Mutations in a minibinder designed against a DUF7344 protein

The target was a DUF7344 domain-containing protein from Haloarculaceae.

Target sequence: MDALADFQRRKLLVALLEHNPQDDAPVVIADSESESDAVDRLVSMHHVHLPKLADYGFIEWNQDTHEVIKGPKFDEIRPLLELLDNHEDELPADWL

Starting binder sequence: SPEARRRLRRLFNKFIDYYVRRKGLPPLLYYRVVYEVQKRFSKLPSDMPLDRLTEIEIEIASKVTGAPVEEVRRDYEEFLRRL

In silico complex, binder last:
């Protein structure tokens, strides 16, 4: 499942299980992350990850309001997302 | 609350996107402001009042964009009145 192949995509999709809307710039800060890496992460979110998830139909992204909501196909992956969320303590640290 | 902080940051992100575009500033500055706010908020007490957080956001935006704090504050207050 390509939608779940990336850390940022997984975190966003799992966060949408909890509620709409989500920020299009979610907080993910590691203690060792440089400014350059953090900016690259945010740029990748807007130019790679959100467009990809929107193309799949899993999210709807309002770029004017900087909001992300569940898309029309979100229910197709919901069971897998719930499985990941319910077993978070069993997953590798870099998964969620 | 964590929810209130998220809404505050999202609101300020909308403003900075608008501000950078309106002033003709480099688009990368939007992402730098977003990063610097996230970094600063991660180090702040969870019970800090929202009005203090807003002032910190304004100061960060001023530093990153080079615009005077009073200009950023005035423009943000005007942005909020138009919502």
């Amino acid at each position: 499942m390509d939608a779940l192949a990336d850390f940022q995509r997984r975190k966003l999709l799992v966060a949408l299980l909890e509620h709409n809307p989500q920020d299009d710039a979610p907080v993910v800060i590691a203690d060792s992350e440089s400014e350059s890496d953090a900016v690259d992460r945010l740029v990748s979110m807007h130019h790679v990850h959100l467009p990809k998830l929107a193309d799949y139909g899993f999210i709807e992204w309002n770029q004017d309001t900087h909001e992300v909501i569940k898309g029309p196909k979100f229910d197709e992956i919901r069971p897998l997302l719930e499985l990941l969320d319910n077993h978070e303590d069993e997953l590798p640290a870099d998964w969620l | 609350s964590p929810e209130a902080r998220r809404r505050l940051r999202r609101l300020f992100n909308k403003f900075i996107d608008y501000y950078v575009r309106r002033k003709g500033l480099p688009p990368l500055l939007y992402y730098r402001v977003v990063y610097e706010v996230q970094k600063r908020f991660s180090k702040l007490p969870s019970d800090m009042p929202l009005d203090r957080l807003t002032e910190i956001e304004i100061e960060i935006a001023s530093k990153v964009t080079g615009a005077p704090v009073e200009e950023v504050r005035r423009d943000y207050e005007e942005f909020l009145r138009r919502l």

All structures and binding effects described here were predicted by computation, and none was measured in an experiment.

The first variant carried R9N, in the binder's first helix, where the arginine had formed a salt bridge with target D23. The mutation was predicted to be harmless but no improvement, so the starting design stayed. The asparagine made no lasting contact with the target. The bridge was probably dispensable, perhaps because binder R10 also paired with D23.

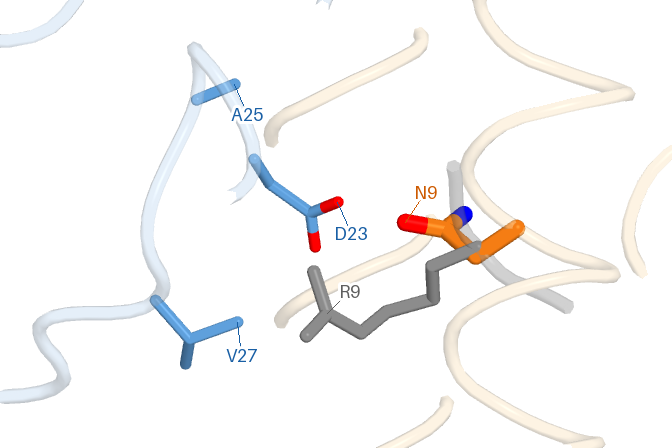
R9N near target D23, A25 and V27, with the old side chain in gray, the new one in orange and target residues in blue. In every panel, a dashed line is a polar contact in that particular model; the text follows the consensus of the predictions, so the two can differ.

R32L, in the binder's second helix, replaced an arginine that formed a salt bridge with target E35. Predicted affinity fell, and the mutation was dropped. The variant could not be placed reliably on the target, leaving its contacts unknown. Leucine cannot pair with a carboxylate, so the lost charge was a plausible cause.

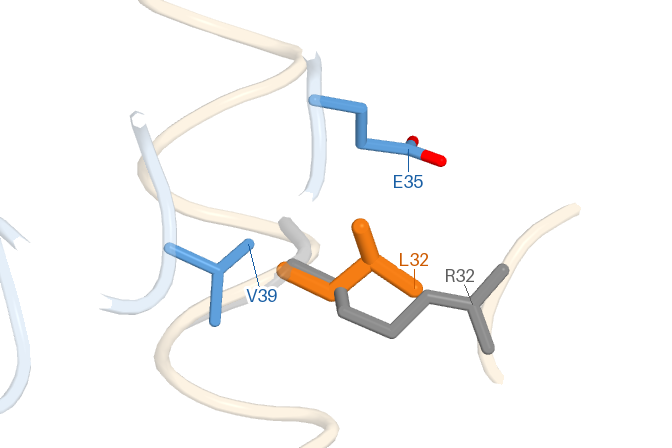
R32L with target E35 and V39.

Y31V changed the neighboring binder residue, a tyrosine that lay against target L42, V43 and H46 and hydrogen-bonded to H46. This variant was predicted to bind more weakly than the starting design and was set aside. No dependable bound arrangement emerged. Valine is hydrophobic, but it probably lacked the reach to cover this patch, and its side chain cannot form a hydrogen bond.

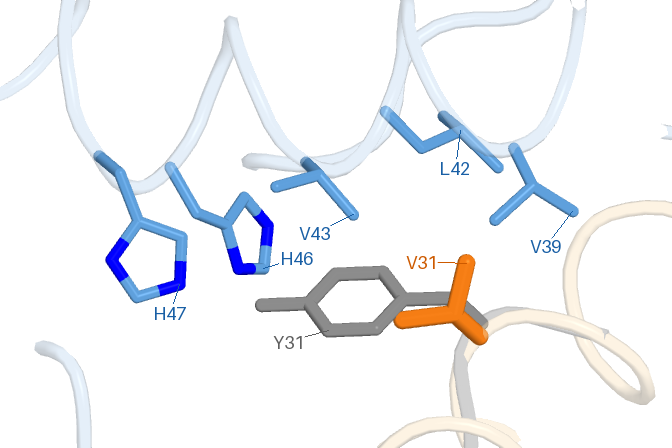
Y31V laid onto the earlier design's pose, with target V39, L42, V43, H46 and H47.

E36R reversed the charge of a second-helix glutamate that sat close to the target's similarly negative E35. The mutation was predicted to boost binding, and this variant became the best design so far. The new arginine rested against E35 and formed a salt bridge with it, while binder R32 also settled against that glutamate. Relief of the repulsion between like charges was a likely reason for the gain.

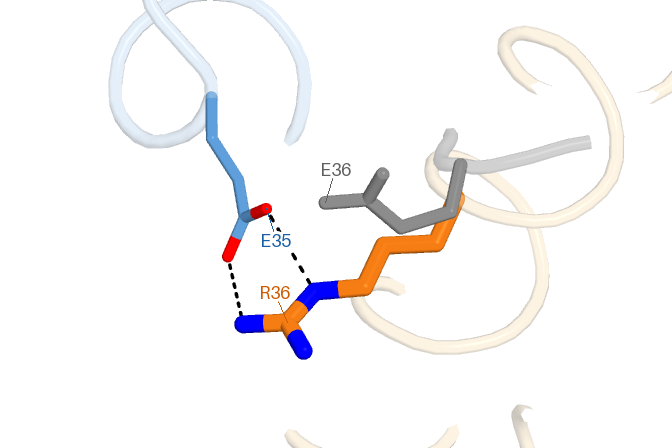
E36R beside target E35.

R36Y then put a tyrosine in place of the arginine paired with target E35. The exchange was computed to be unfavorable, and R36 was retained. The tyrosine touched E35 and hydrogen-bonded to it, but binder R32 no longer lay against that residue. The bulky ring may have disturbed its neighbor's fit, at a cost the hydrogen bond did not repay.

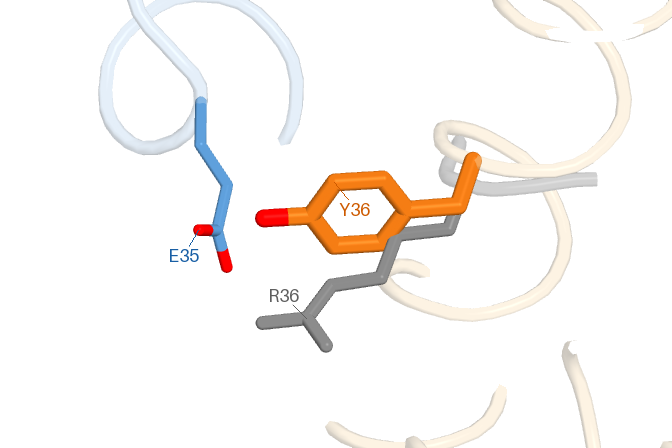
R36Y beside target E35.

In L28M, a second-helix leucine that touched target V39 became methionine. Predicted affinity was essentially unchanged, and the leucine stayed. Methionine reached target V43 as well as V39. Either hydrophobic side chain apparently suited this nonpolar spot, and the wider contact brought no evident advantage.

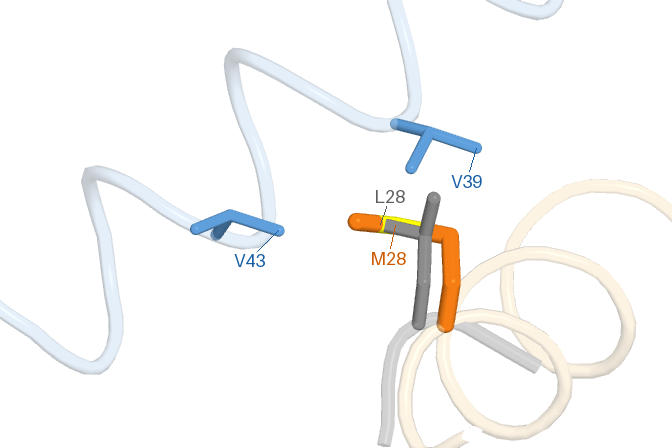
L28M with target V39 and V43.

K14R altered a first-helix lysine that only grazed target D64 and H66 in the best design so far. Predicted affinity rose, and the mutation was carried forward alongside E36R. The arginine lay against target T65. Since both side chains are positive, the benefit probably came from arginine's longer reach and broad, flat end fitting this loop better.

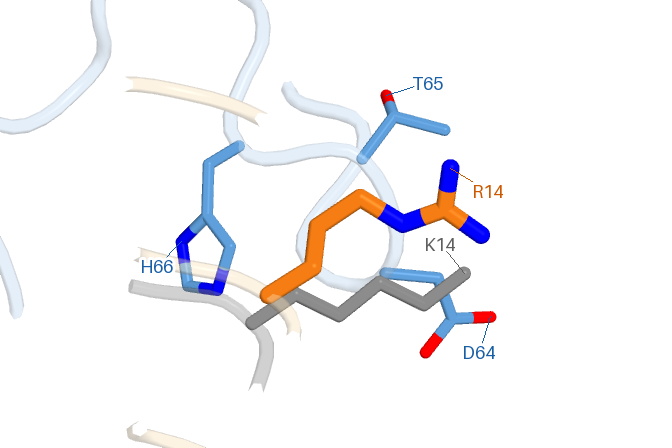
K14R with target D64, T65 and H66.

Y31V was tried again, now in the binder carrying R14 and R36, where the tyrosine still covered target L42, V43 and H46 and hydrogen-bonded to H46. It was predicted to diminish binding greatly and was not kept. Once more, the variant had no trustworthy placement on the target. The gains elsewhere evidently could not stand in for the tyrosine.

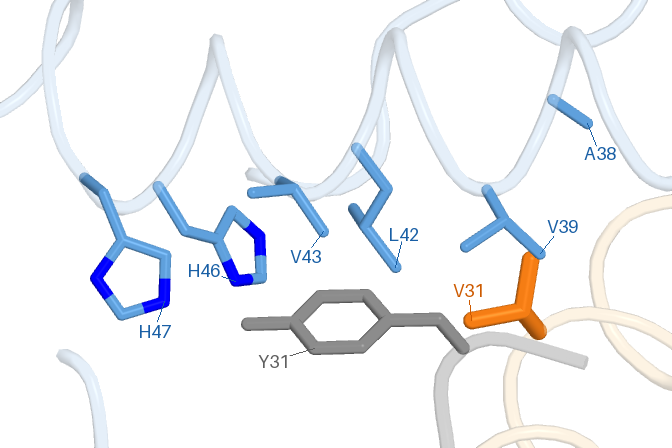
Y31V with target A38, V39, L42, V43, H46 and H47.

R36M exchanged the binder arginine that touched and paired with target E35 for a flexible, uncharged methionine. The effect was computed to be about neutral, so R36 remained. Methionine had no persistent contact with the target. This suggested that E36R had helped mainly by removing a negative charge, and that tyrosine's predicted penalty there involved something beyond the lost salt bridge.

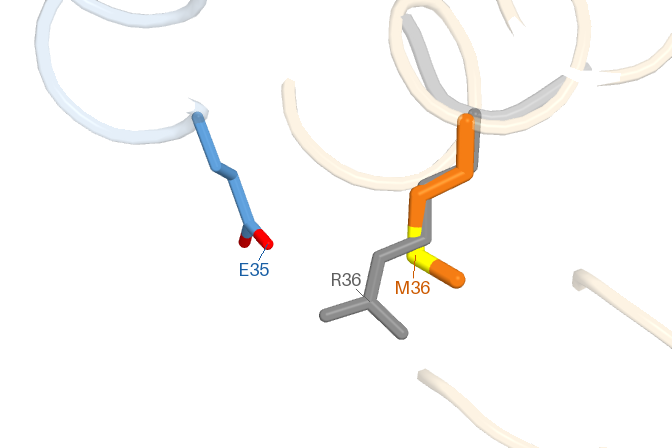
R36M beside target E35.

Y35H placed a smaller ring in the binder's second helix, where the tyrosine had rested on target V27, E35 and A38. The variant was predicted to bind more tightly and became the best design so far. Histidine kept the contacts with E35 and A38 and gave up V27. Elsewhere, binder R14 gained a hydrogen bond to the backbone of target D64 and contact with target H66. The smaller ring may have let the binder seat itself better, though the contacts did not establish how.

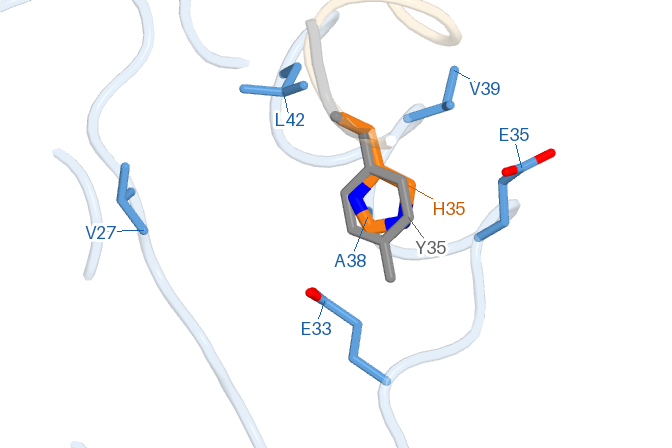
Y35H with target V27, E33, E35, A38, V39 and L42.

R14E reversed the charge of the binder arginine that now hydrogen-bonded to the target's D64 backbone and lay along T65 and H66. The mutation was predicted to be harmful, and R14 was kept. Glutamate only brushed those residues. It is shorter, cannot donate that hydrogen bond, and may have been repelled by the acidic D64.

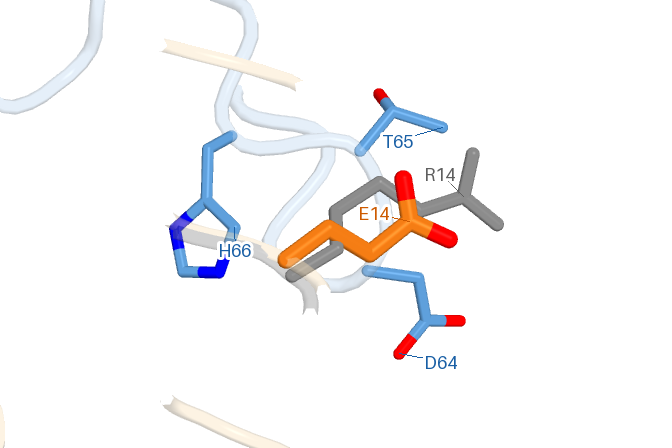
R14E with target D64, T65 and H66.

Q38S shortened a second-helix glutamine that hydrogen-bonded to the backbone of target A25 and leaned on V27. Predicted affinity fell sharply, and the variant was discarded. Serine made only a glancing contact with V27. Although polar like glutamine, it was probably too short to reach the backbone of this target loop.

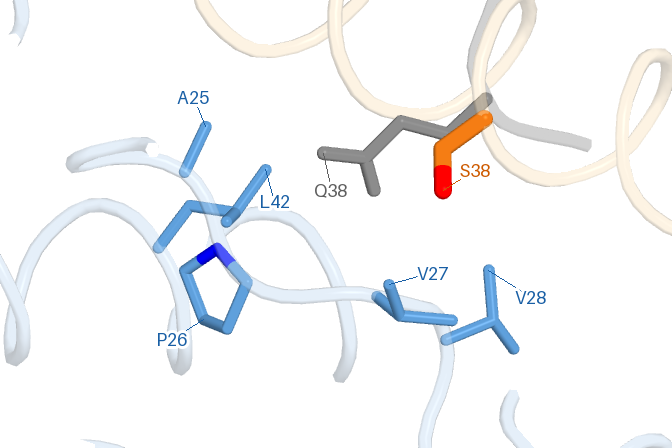
Q38S with target A25, P26, V27, V28 and L42.

Y31A cut the binder's tyrosine back to a methyl side chain. In the best design so far, that tyrosine covered target L42, V43 and H46 and hydrogen-bonded to both H46 and H47. The change was computed to be highly unfavorable and was not adopted. No reliable complex was obtained, but losing both the ring's surface and its hydroxyl was the likely cause.

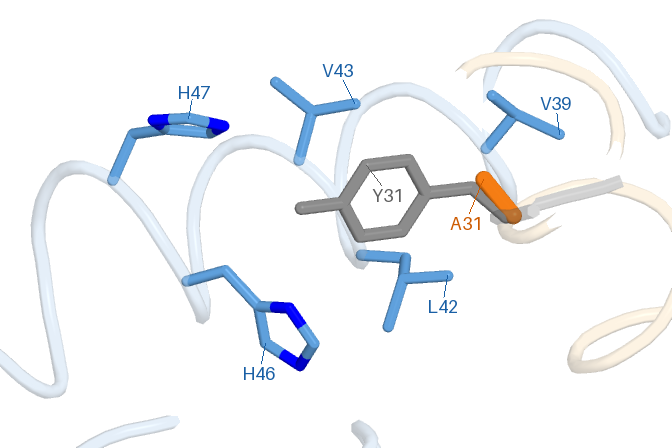
Y31A with target V39, L42, V43, H46 and H47.

Y30H replaced the adjacent binder tyrosine, which lay against target H66 and hydrogen-bonded to it. The mutation was predicted to diminish binding, so Y30 stayed. The histidine scarcely reached H66, while binder R10 and N13 came to rest against it. Binder R9 lost its salt bridge with target D23, R10 its close fit against D23, and L28 its contact with target V39. The shorter side chain may have caused the binder to shift, loosening other parts of the interface.

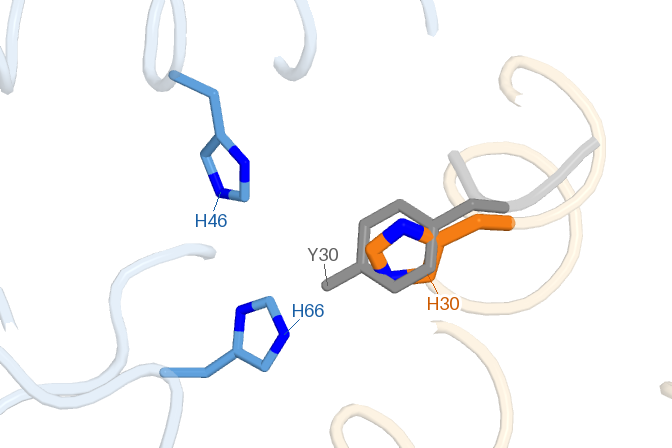
Y30H with target H46 and H66.

Y31S put a small hydroxyl-bearing residue in place of the binder tyrosine that met target L42, V43, H46 and H47. The variant was predicted to bind far more weakly and was rejected. Its position on the target was too uncertain to read contacts from. Taken with valine and alanine, serine suggested that neither a hydroxyl nor a small hydrophobic group sufficed without the large ring.

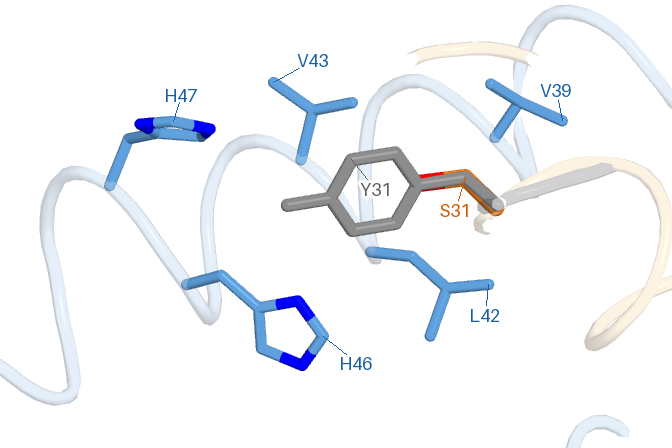
Y31S with target V39, L42, V43, H46 and H47.

Q38R introduced a longer, charged side chain where the binder's glutamine bonded to the backbone of target A25 and touched V27. It was predicted to be very harmful, and Q38 was retained. Arginine instead hydrogen-bonded to the backbone of target P26 and pressed against P26 and L42. Binder R14 lost its bond to target D64 and its contact with H66. With both a shorter and a longer residue faring badly, this site probably required a close match in length and hydrogen-bond geometry.

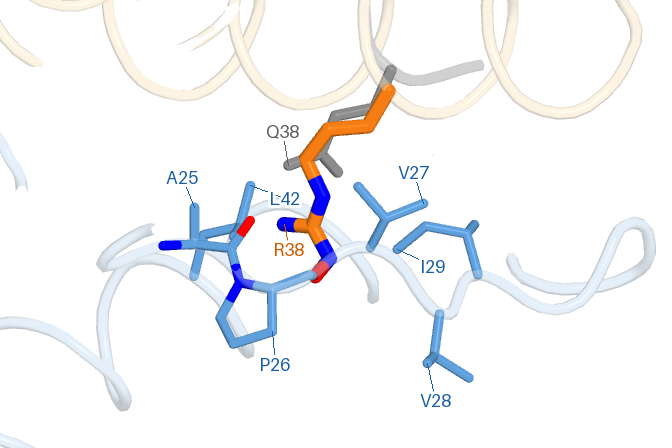
Q38R with target A25, P26, V27, V28, I29 and L42.

The best design overall combined E36R, K14R and Y35H. It was predicted to bind far more tightly than the starting design, and its interface was modelled with confidence.

Final binder sequence: SPEARRRLRRLFNRFIDYYVRRKGLPPLLYYRVVHRVQKRFSKLPSDMPLDRLTEIEIEIASKVTGAPVEEVRRDYEEFLRRL

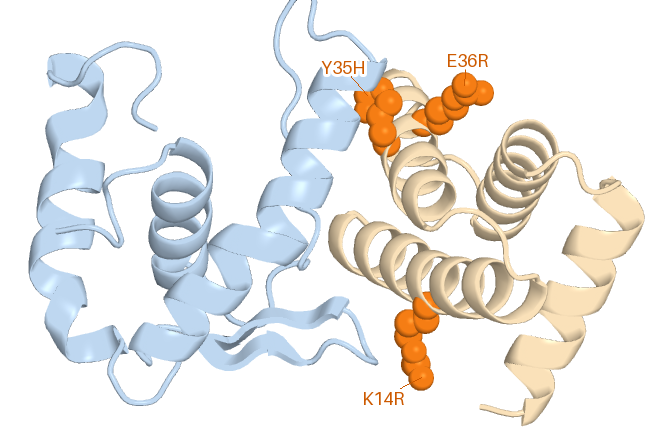
The whole final complex, with the target in pale blue, the binder in pale orange and the side chains that differ from the start as orange spheres.

The predictions favored a binder anchored by its second helix. Binder position 31 called for tyrosine, covering target L42 and V43 and hydrogen-bonding to H46 and H47. Position 38 called for glutamine, reaching the backbone of target A25. Support came from binder Y30 against target H66, binder R32 paired with target E35 and, on the first helix, R14 along target D64 to H66. Histidine was preferred to tyrosine at binder position 35. There was more freedom at position 36 (arginine or methionine), position 28 (leucine or methionine) and position 9 (arginine or asparagine).

The predictions disfavored smaller side chains at binder positions 30 and 31, serine or arginine at 38, leucine at 32 and tyrosine at 36. They also weighed against glutamate at 14 or 36, where the binder faced the target's acidic D64 and E35.